A minibinder against TsaE

The target was TsaE from Negativicutes, a protein involved in making the threonylcarbamoyladenosine modification of tRNA. The binding site spanned strands, helices and adjoining loops, with hydrophobic and aromatic side chains set among many acidic ones.

Target sequence: MFTCMTSSPEETVHLAELVGQKIREGTVLCLEGDLGAGKTLFVQSLAHTLGVEGEVTSPTFNLMNVYEGICRIYHFDLYRLETEEELEDIGFYEYTEEPEGIVVIEWPDKFPESLPEDYVKISIERTGETENSRRFMFSCAGEKYQEFIKELETFVHTSH

Starting sequence of the 91-residue binder: GPPILLVLRVPPSQVEELVEFVRSEFPDYEVEEERRHSKKTKRTRGVAYVKNSKGKIVLIILGIVPEGEALPFEEYKRKIREQLEADRRAQ

Co-folded model of the target and the binder:
Amino acid sequence: MFTCMTSSPEETVHLAELVGQKIREGTVLCLEGDLGAGKTLFVQSLAHTLGVEGEVTSPTFNLMNVYEGICRIYHFDLYRLETEEELEDIGFYEYTEEPEGIVVIEWPDKFPESLPEDYVKISIERTGETENSRRFMFSCAGEKYQEFIKELETFVHTSH
Amino acid sequence: GPPILLVLRVPPSQVEELVEFVRSEFPDYEVEEERRHSKKTKRTRGVAYVKNSKGKIVLIILGIVPEGEALPFEEYKRKIREQLEADRRAQ
Repeated sequence: MFTCMTSSPEETVHLAELVGQKIREGTVLCLEGDLGAGKTLFVQSLAHTLGVEGEVTSPTFNLMNVYEGICRIYHFDLYRLETEEELEDIGFYEYTEEPEGIVVIEWPDKFPESLPEDYVKISIERTGETENSRRFMFSCAGEKYQEFIKELETFVHTSH
Repeated sequence: GPPILLVLRVPPSQVEELVEFVRSEFPDYEVEEERRHSKKTKRTRGVAYVKNSKGKIVLIILGIVPEGEALPFEEYKRKIREQLEADRRAQ
């Protein structure tokens, strides 16, 4: 696991671009952060780096969006779901167990026991330093992405 | 704004007929079909993605509804028609 600090929206965009340059097909990405933490800016920048054209927004009411970039990106927002049955009804497990594109999950902590065994986690927090300051924490569950996290840390450090 | 993506949940038995409906009535839309499996639910389900001429996915047909809870087939066709006609107007 590693931590990265940003002090402006432009730095968050750059960080997302670096992640987009390293992320691979088959990745499940869990994105945590409260409202206003910068999740939307990060996802937009990541998707743009991956070749998505047009608008990228959180699918809070639609529950899932699908974008076409250099690969397909499946974007879930679990915020409004209240039961595991609702999760099954949107096909969540069918997209997350053996992903063929990139799966982005917002509010993953709504259903911690329903997440796949392996995933990348990015947590975004506001810091007390300035209004634009953010702390990004990069980690993973399982063994599949441990090397990716190490490689990403090196890449982010040498590109910062 | 951009067209809203509709995720239409239907019985597995109706996925193929609905795909044929889309291909017949909306030939300017591309349909991609696949099958997805979940180890947790132990089910394999048909999925169809419907793309407009700009390459955007605007409809997904998921075969996940139990057969006993199916709506009338004409109701699913009506929902599809509403979505794709709205997308056509937004283009």

Nothing was measured at the bench: structures and outcomes alike came from computation. Each design was built on and compared with the current lead, initially the starting binder. All replacements were in the binder.

The first design carried Tyr49Gln, in the third strand, where the tyrosine had rested against target Tyr74 and hydrogen-bonded to target Tyr95. Predicted binding was worse than that of the current lead. The complex could not be modelled reliably, so the glutamine's contacts were unknown, but this aromatic patch may favor a ring as its partner.

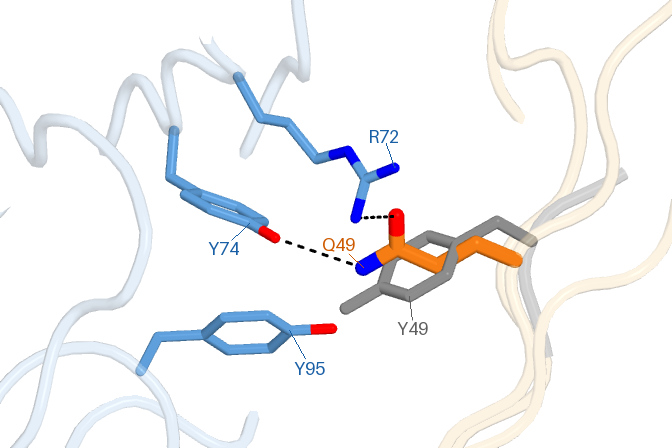
Tyr49Gln, with the old side chain in gray, the new one in orange, and target Arg72, Tyr74 and Tyr95 in blue. The close-ups each come from a single predicted structure, whose polar contacts are dashed; only those that persist from model to model count as bonds in the text.

Val7Leu changed a first-strand valine that only grazed target Met64. It was expected to improve binding, and this design became the current lead. Leucine lay against both Met64 and Ile90 of the target, suggesting that its extra carbon reached hydrophobic surface the valine had left uncovered.

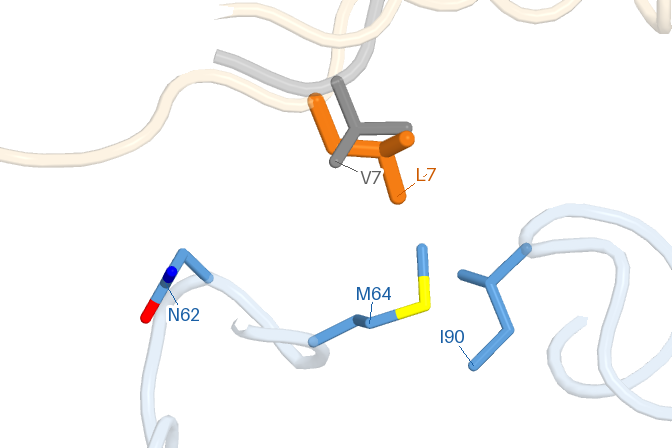
Val7Leu with target Asn62, Met64 and Ile90.

Ile60Val shortened a fourth-strand residue that leaned on target Val66. As a partner for TsaE, the result was predicted to be far superior to the current lead, and the replacement was kept. Valine contacted target Met64 instead. The smaller side chain may have let the sheet settle better there, although the swap of partners hardly explained so large a gain.

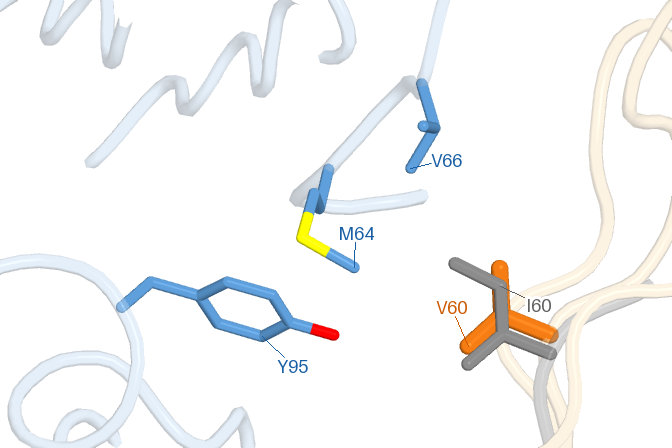
Ile60Val with target Met64, Val66 and Tyr95.

Lys51Arg replaced a third-strand lysine that formed a salt bridge with target Glu68 while lying near the positive charge of target Arg72. Computed binding was on par with that of the current lead, so lysine stayed. Arginine had the same salt bridge and the same like-charged neighbor, which probably left the electrostatic balance unchanged.

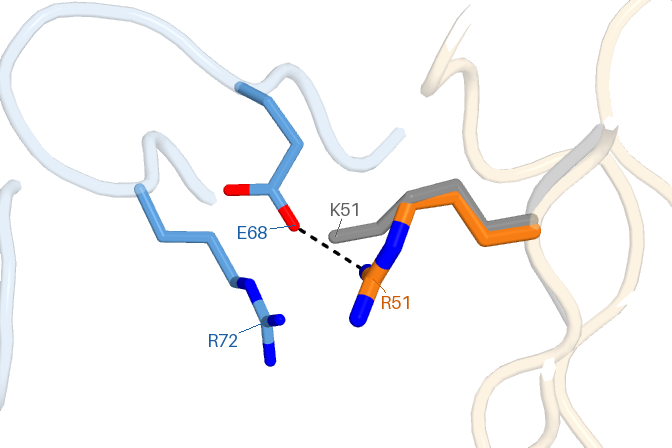
Lys51Arg with target Glu68 and Arg72.

Ser38Trp fell in the second strand, where serine nestled against target Tyr93 and Glu94 and hydrogen-bonded to target Glu97. It was expected to weaken binding greatly and was dropped. Tryptophan touched those residues and target Glu88, but lacked the hydrogen bond. In the adjoining binder loop, Lys40 lost its contact with target Tyr93 and its backbone hydrogen bond to target Glu97, as though the bulky ring had nudged the loop aside.

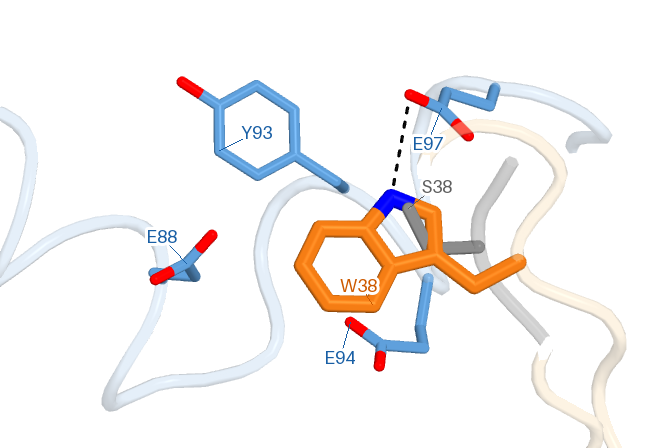
Ser38Trp with target Glu88, Tyr93, Glu94 and Glu97.

Ile4Pro + Val47Ile altered a loop isoleucine that touched target Thr57 and a third-strand valine that scarcely reached target Tyr95. In modelled binding, the pair made the binder superior to the current lead, and both were carried forward. Pro4 only brushed target Asn62, whereas Ile47 packed against target Tyr95, as binder Tyr49 now did too. Fuller coverage of that ring or a stiffer loop could have helped, but neither replacement was tried alone.

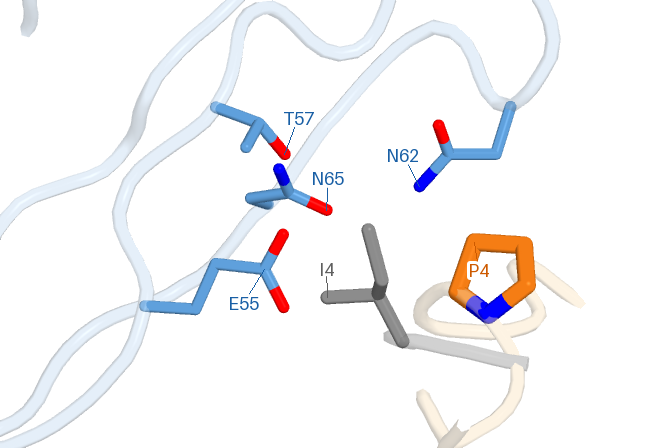
Ile4Pro with target Glu55, Thr57, Asn62 and Asn65.

Glu32Asp + Ser38Trp changed two second-strand residues. The glutamate had paired with target Arg72 while sitting near the like-charged target Glu68, and the serine had hydrogen-bonded to target Glu97. Predicted binding was far worse than that of the current lead, and neither was kept. Aspartate preserved the salt bridge and avoided the like charge, but the serine's hydrogen bond was gone, as were those from binder Lys40 to target Glu97 and binder Arg36 to target Glu94. Given its earlier effect alone, tryptophan was the likelier cause.

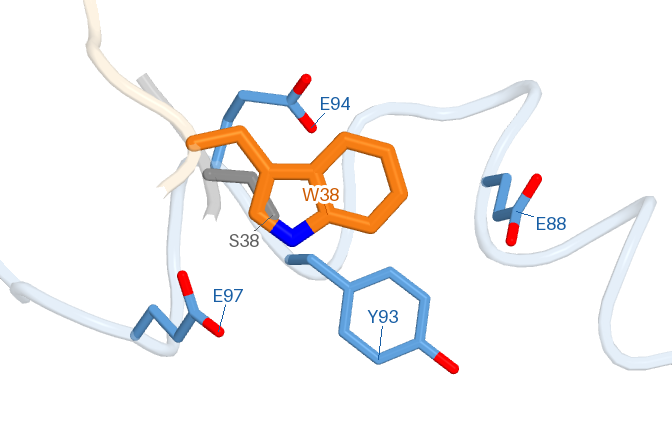
Ser38Trp with target Glu88, Tyr93, Glu94 and Glu97.

Ile57Met replaced a loop residue lying across target Val66, Glu68 and Arg72. It was expected to leave binding about as it was, and the lead stood. Methionine retained only the Val66 contact, which suggested that touching the charged side chains contributed little.

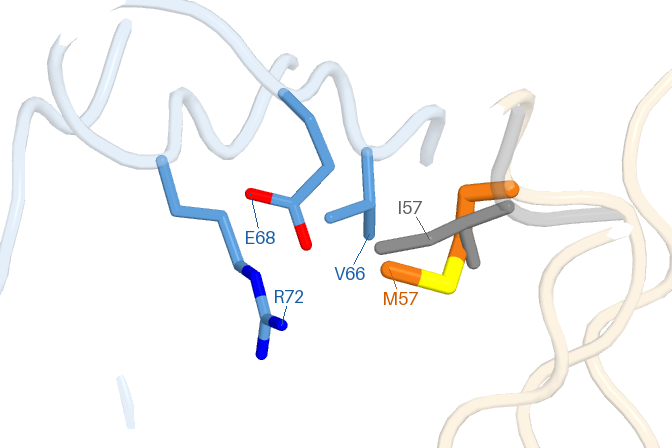
Ile57Met with target Val66, Glu68 and Arg72.

Ile57Val trimmed the same isoleucine, again starting from its contacts with target Val66, Glu68 and Arg72. For predicted affinity, this design was level with the current lead, so isoleucine remained. Valine reached Val66 and Glu68. All three side chains covered Val66, perhaps the main job of this position.

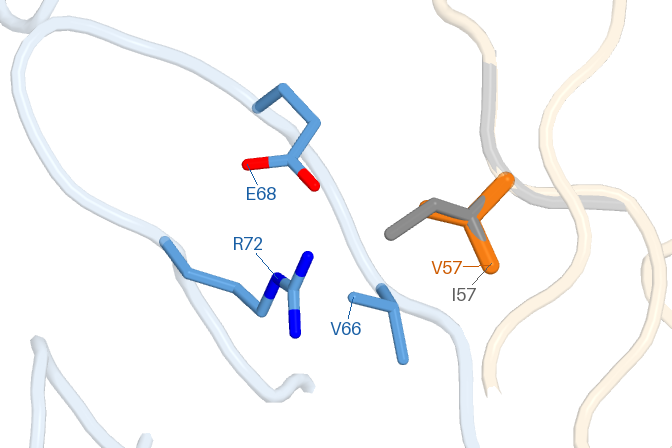
Ile57Val with target Val66, Glu68 and Arg72.

Arg36Val exchanged a second-strand arginine that hydrogen-bonded to target Tyr74 and the backbone of target Glu94, while lying along Glu94 and Tyr95. Computed binding was much worse than that of the current lead, and arginine was retained. Valine merely touched Glu94, and binder Thr41 also lost its hydrogen bond to that residue. A short nonpolar side chain presumably could not replace arginine's reach and hydrogen-bond donors in linking the target's strand and helix.

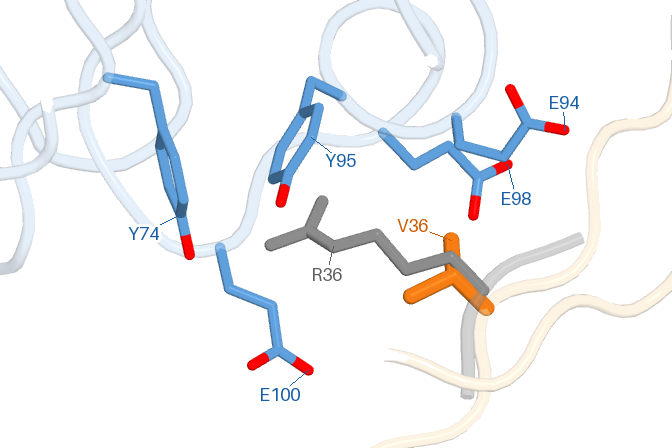
Arg36Val with target Tyr74, Glu94, Tyr95, Glu98 and Glu100.

Arg43Leu changed a third-strand arginine in glancing contact with target Glu94. It was expected to make little difference to binding and was not adopted. Leucine found no consistent partner on the target. Even near so acidic a surface, a positive charge at the margin apparently added little.

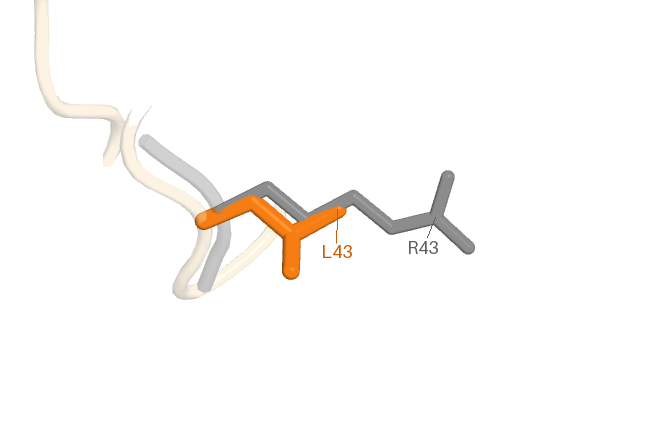
Arg43Leu, with no target residue near enough to be drawn.

Leu7Tyr + Arg45Tyr replaced the leucine resting on target Ile90 and a third-strand arginine that formed a salt bridge with target Glu94. The resulting binder was predicted to be far inferior to the current lead and was set aside. Tyr7 contacted target Met64 and Ile90 and hydrogen-bonded to the latter's backbone, while Tyr45 still touched Glu94 without pairing with its charge. The lost salt bridge or crowding by the rings could have been responsible, and their effects could not be separated.

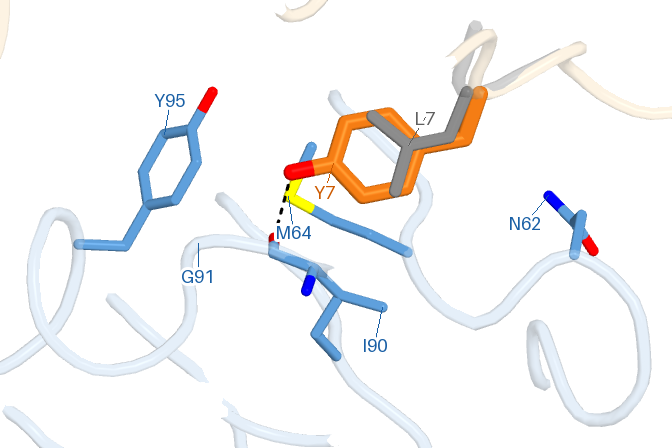
Leu7Tyr with target Asn62, Met64, Ile90, Gly91 and Tyr95.

Leu5Phe + Ile64Lys involved two binder loop positions. The leucine had made a backbone hydrogen bond to target Asn62 and lain against target Asn65 and Val66, while the isoleucine touched target Asp89. Modelled binding was far worse than that of the current lead, which stayed in place. Lys64 gained a salt bridge to target Glu88 and Phe5 reached target Met64, but the Asn62 bond disappeared and binder Val60 came away from Met64. Those losses may have outweighed the new charge pair, though this design alone could not apportion the effect.

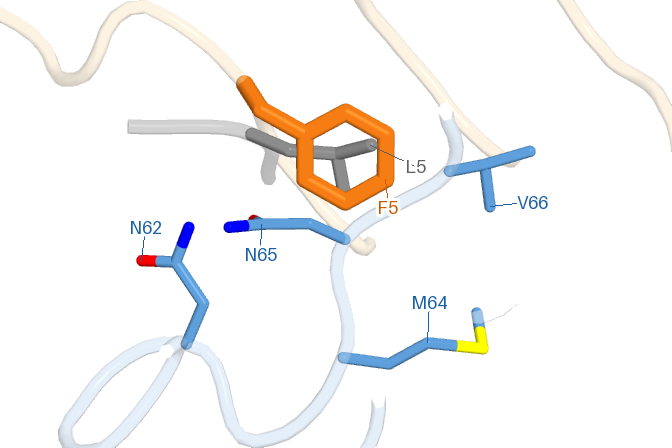
Leu5Phe with target Asn62, Met64, Asn65 and Val66.

Leu7Ile + Lys51Tyr altered the leucine against target Ile90 and the lysine paired with target Glu68. Together they were expected to weaken binding sharply, and both were dropped. Ile7 touched target Met64 instead of Ile90, and binder Val60 again lost Met64. Tyr51 hydrogen-bonded to target Arg72 but gave up the salt bridge. Either the rearranged hydrophobic packing or the missing charge might have accounted for the decline.

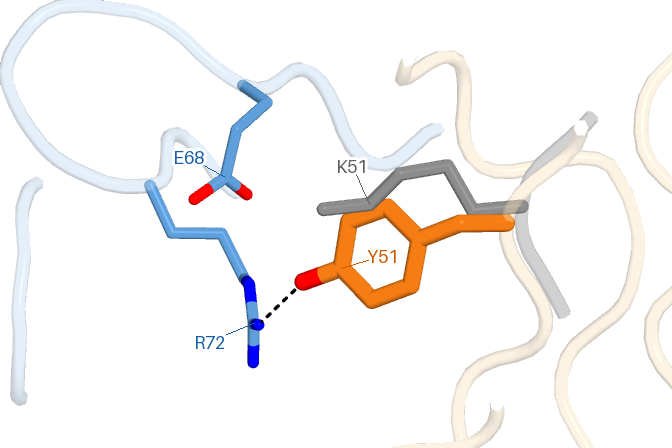
Lys51Tyr with target Glu68 and Arg72.

Leu5Phe was also made alone, at the leucine that met target Asn62, Asn65 and Val66. In predicted binding it left the binder inferior to the current lead, and it was not kept. Phenylalanine touched those residues plus target Met64, yet the backbone hydrogen bond to Asn62 and binder Val60's contact with Met64 were lost once more. The ring therefore seemed sufficient to disturb this region.

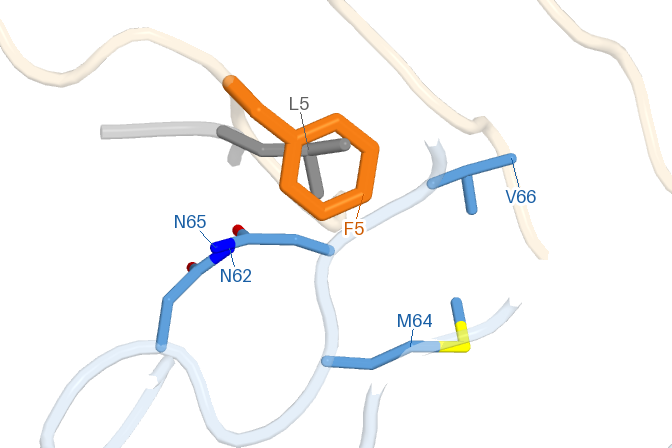
Leu5Phe with target Asn62, Met64, Asn65 and Val66.

The best design overall carried Ile4Pro + Val7Leu + Val47Ile + Ile60Val. It was predicted to bind far better than the starting binder, and its interface was modelled with confidence.

Final sequence: GPPPLLLLRVPPSQVEELVEFVRSEFPDYEVEEERRHSKKTKRTRGIAYVKNSKGKIVLVILGIVPEGEALPFEEYKRKIREQLEADRRAQ

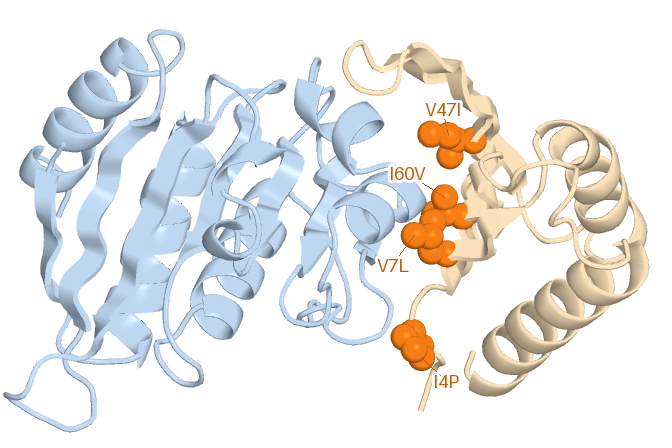
The final complex, with the target in pale blue, the binder in pale orange, and side chains that differ from the start as orange spheres.

Taken together, the predictions favored closely fitted aliphatic side chains over the target's hydrophobic surface: leucine at binder position 7 against target Ile90, and valine at 60 against target Met64. They preferred leucine at 5, with its backbone bonded to target Asn62, and tyrosine at 49 against target Tyr74 and Tyr95. Isoleucine at 47 and proline at 4 were favored as a pair.

Along the acidic helical surface, the predictions called for arginine at binder position 36, bonded to target Tyr74 and Glu94, and a small hydrogen-bonding serine at 38, facing target Glu97. Positive charges at 45 and 51, opposite target Glu94 and Glu68, looked worth keeping, though they were removed only in paired replacements. Positions 43 and 57 tolerated the changes tried. The main things to avoid were shortening binder Arg36 and placing large aromatic rings at 5, 38 and possibly 7, where touching more of the target did not translate into better predicted binding.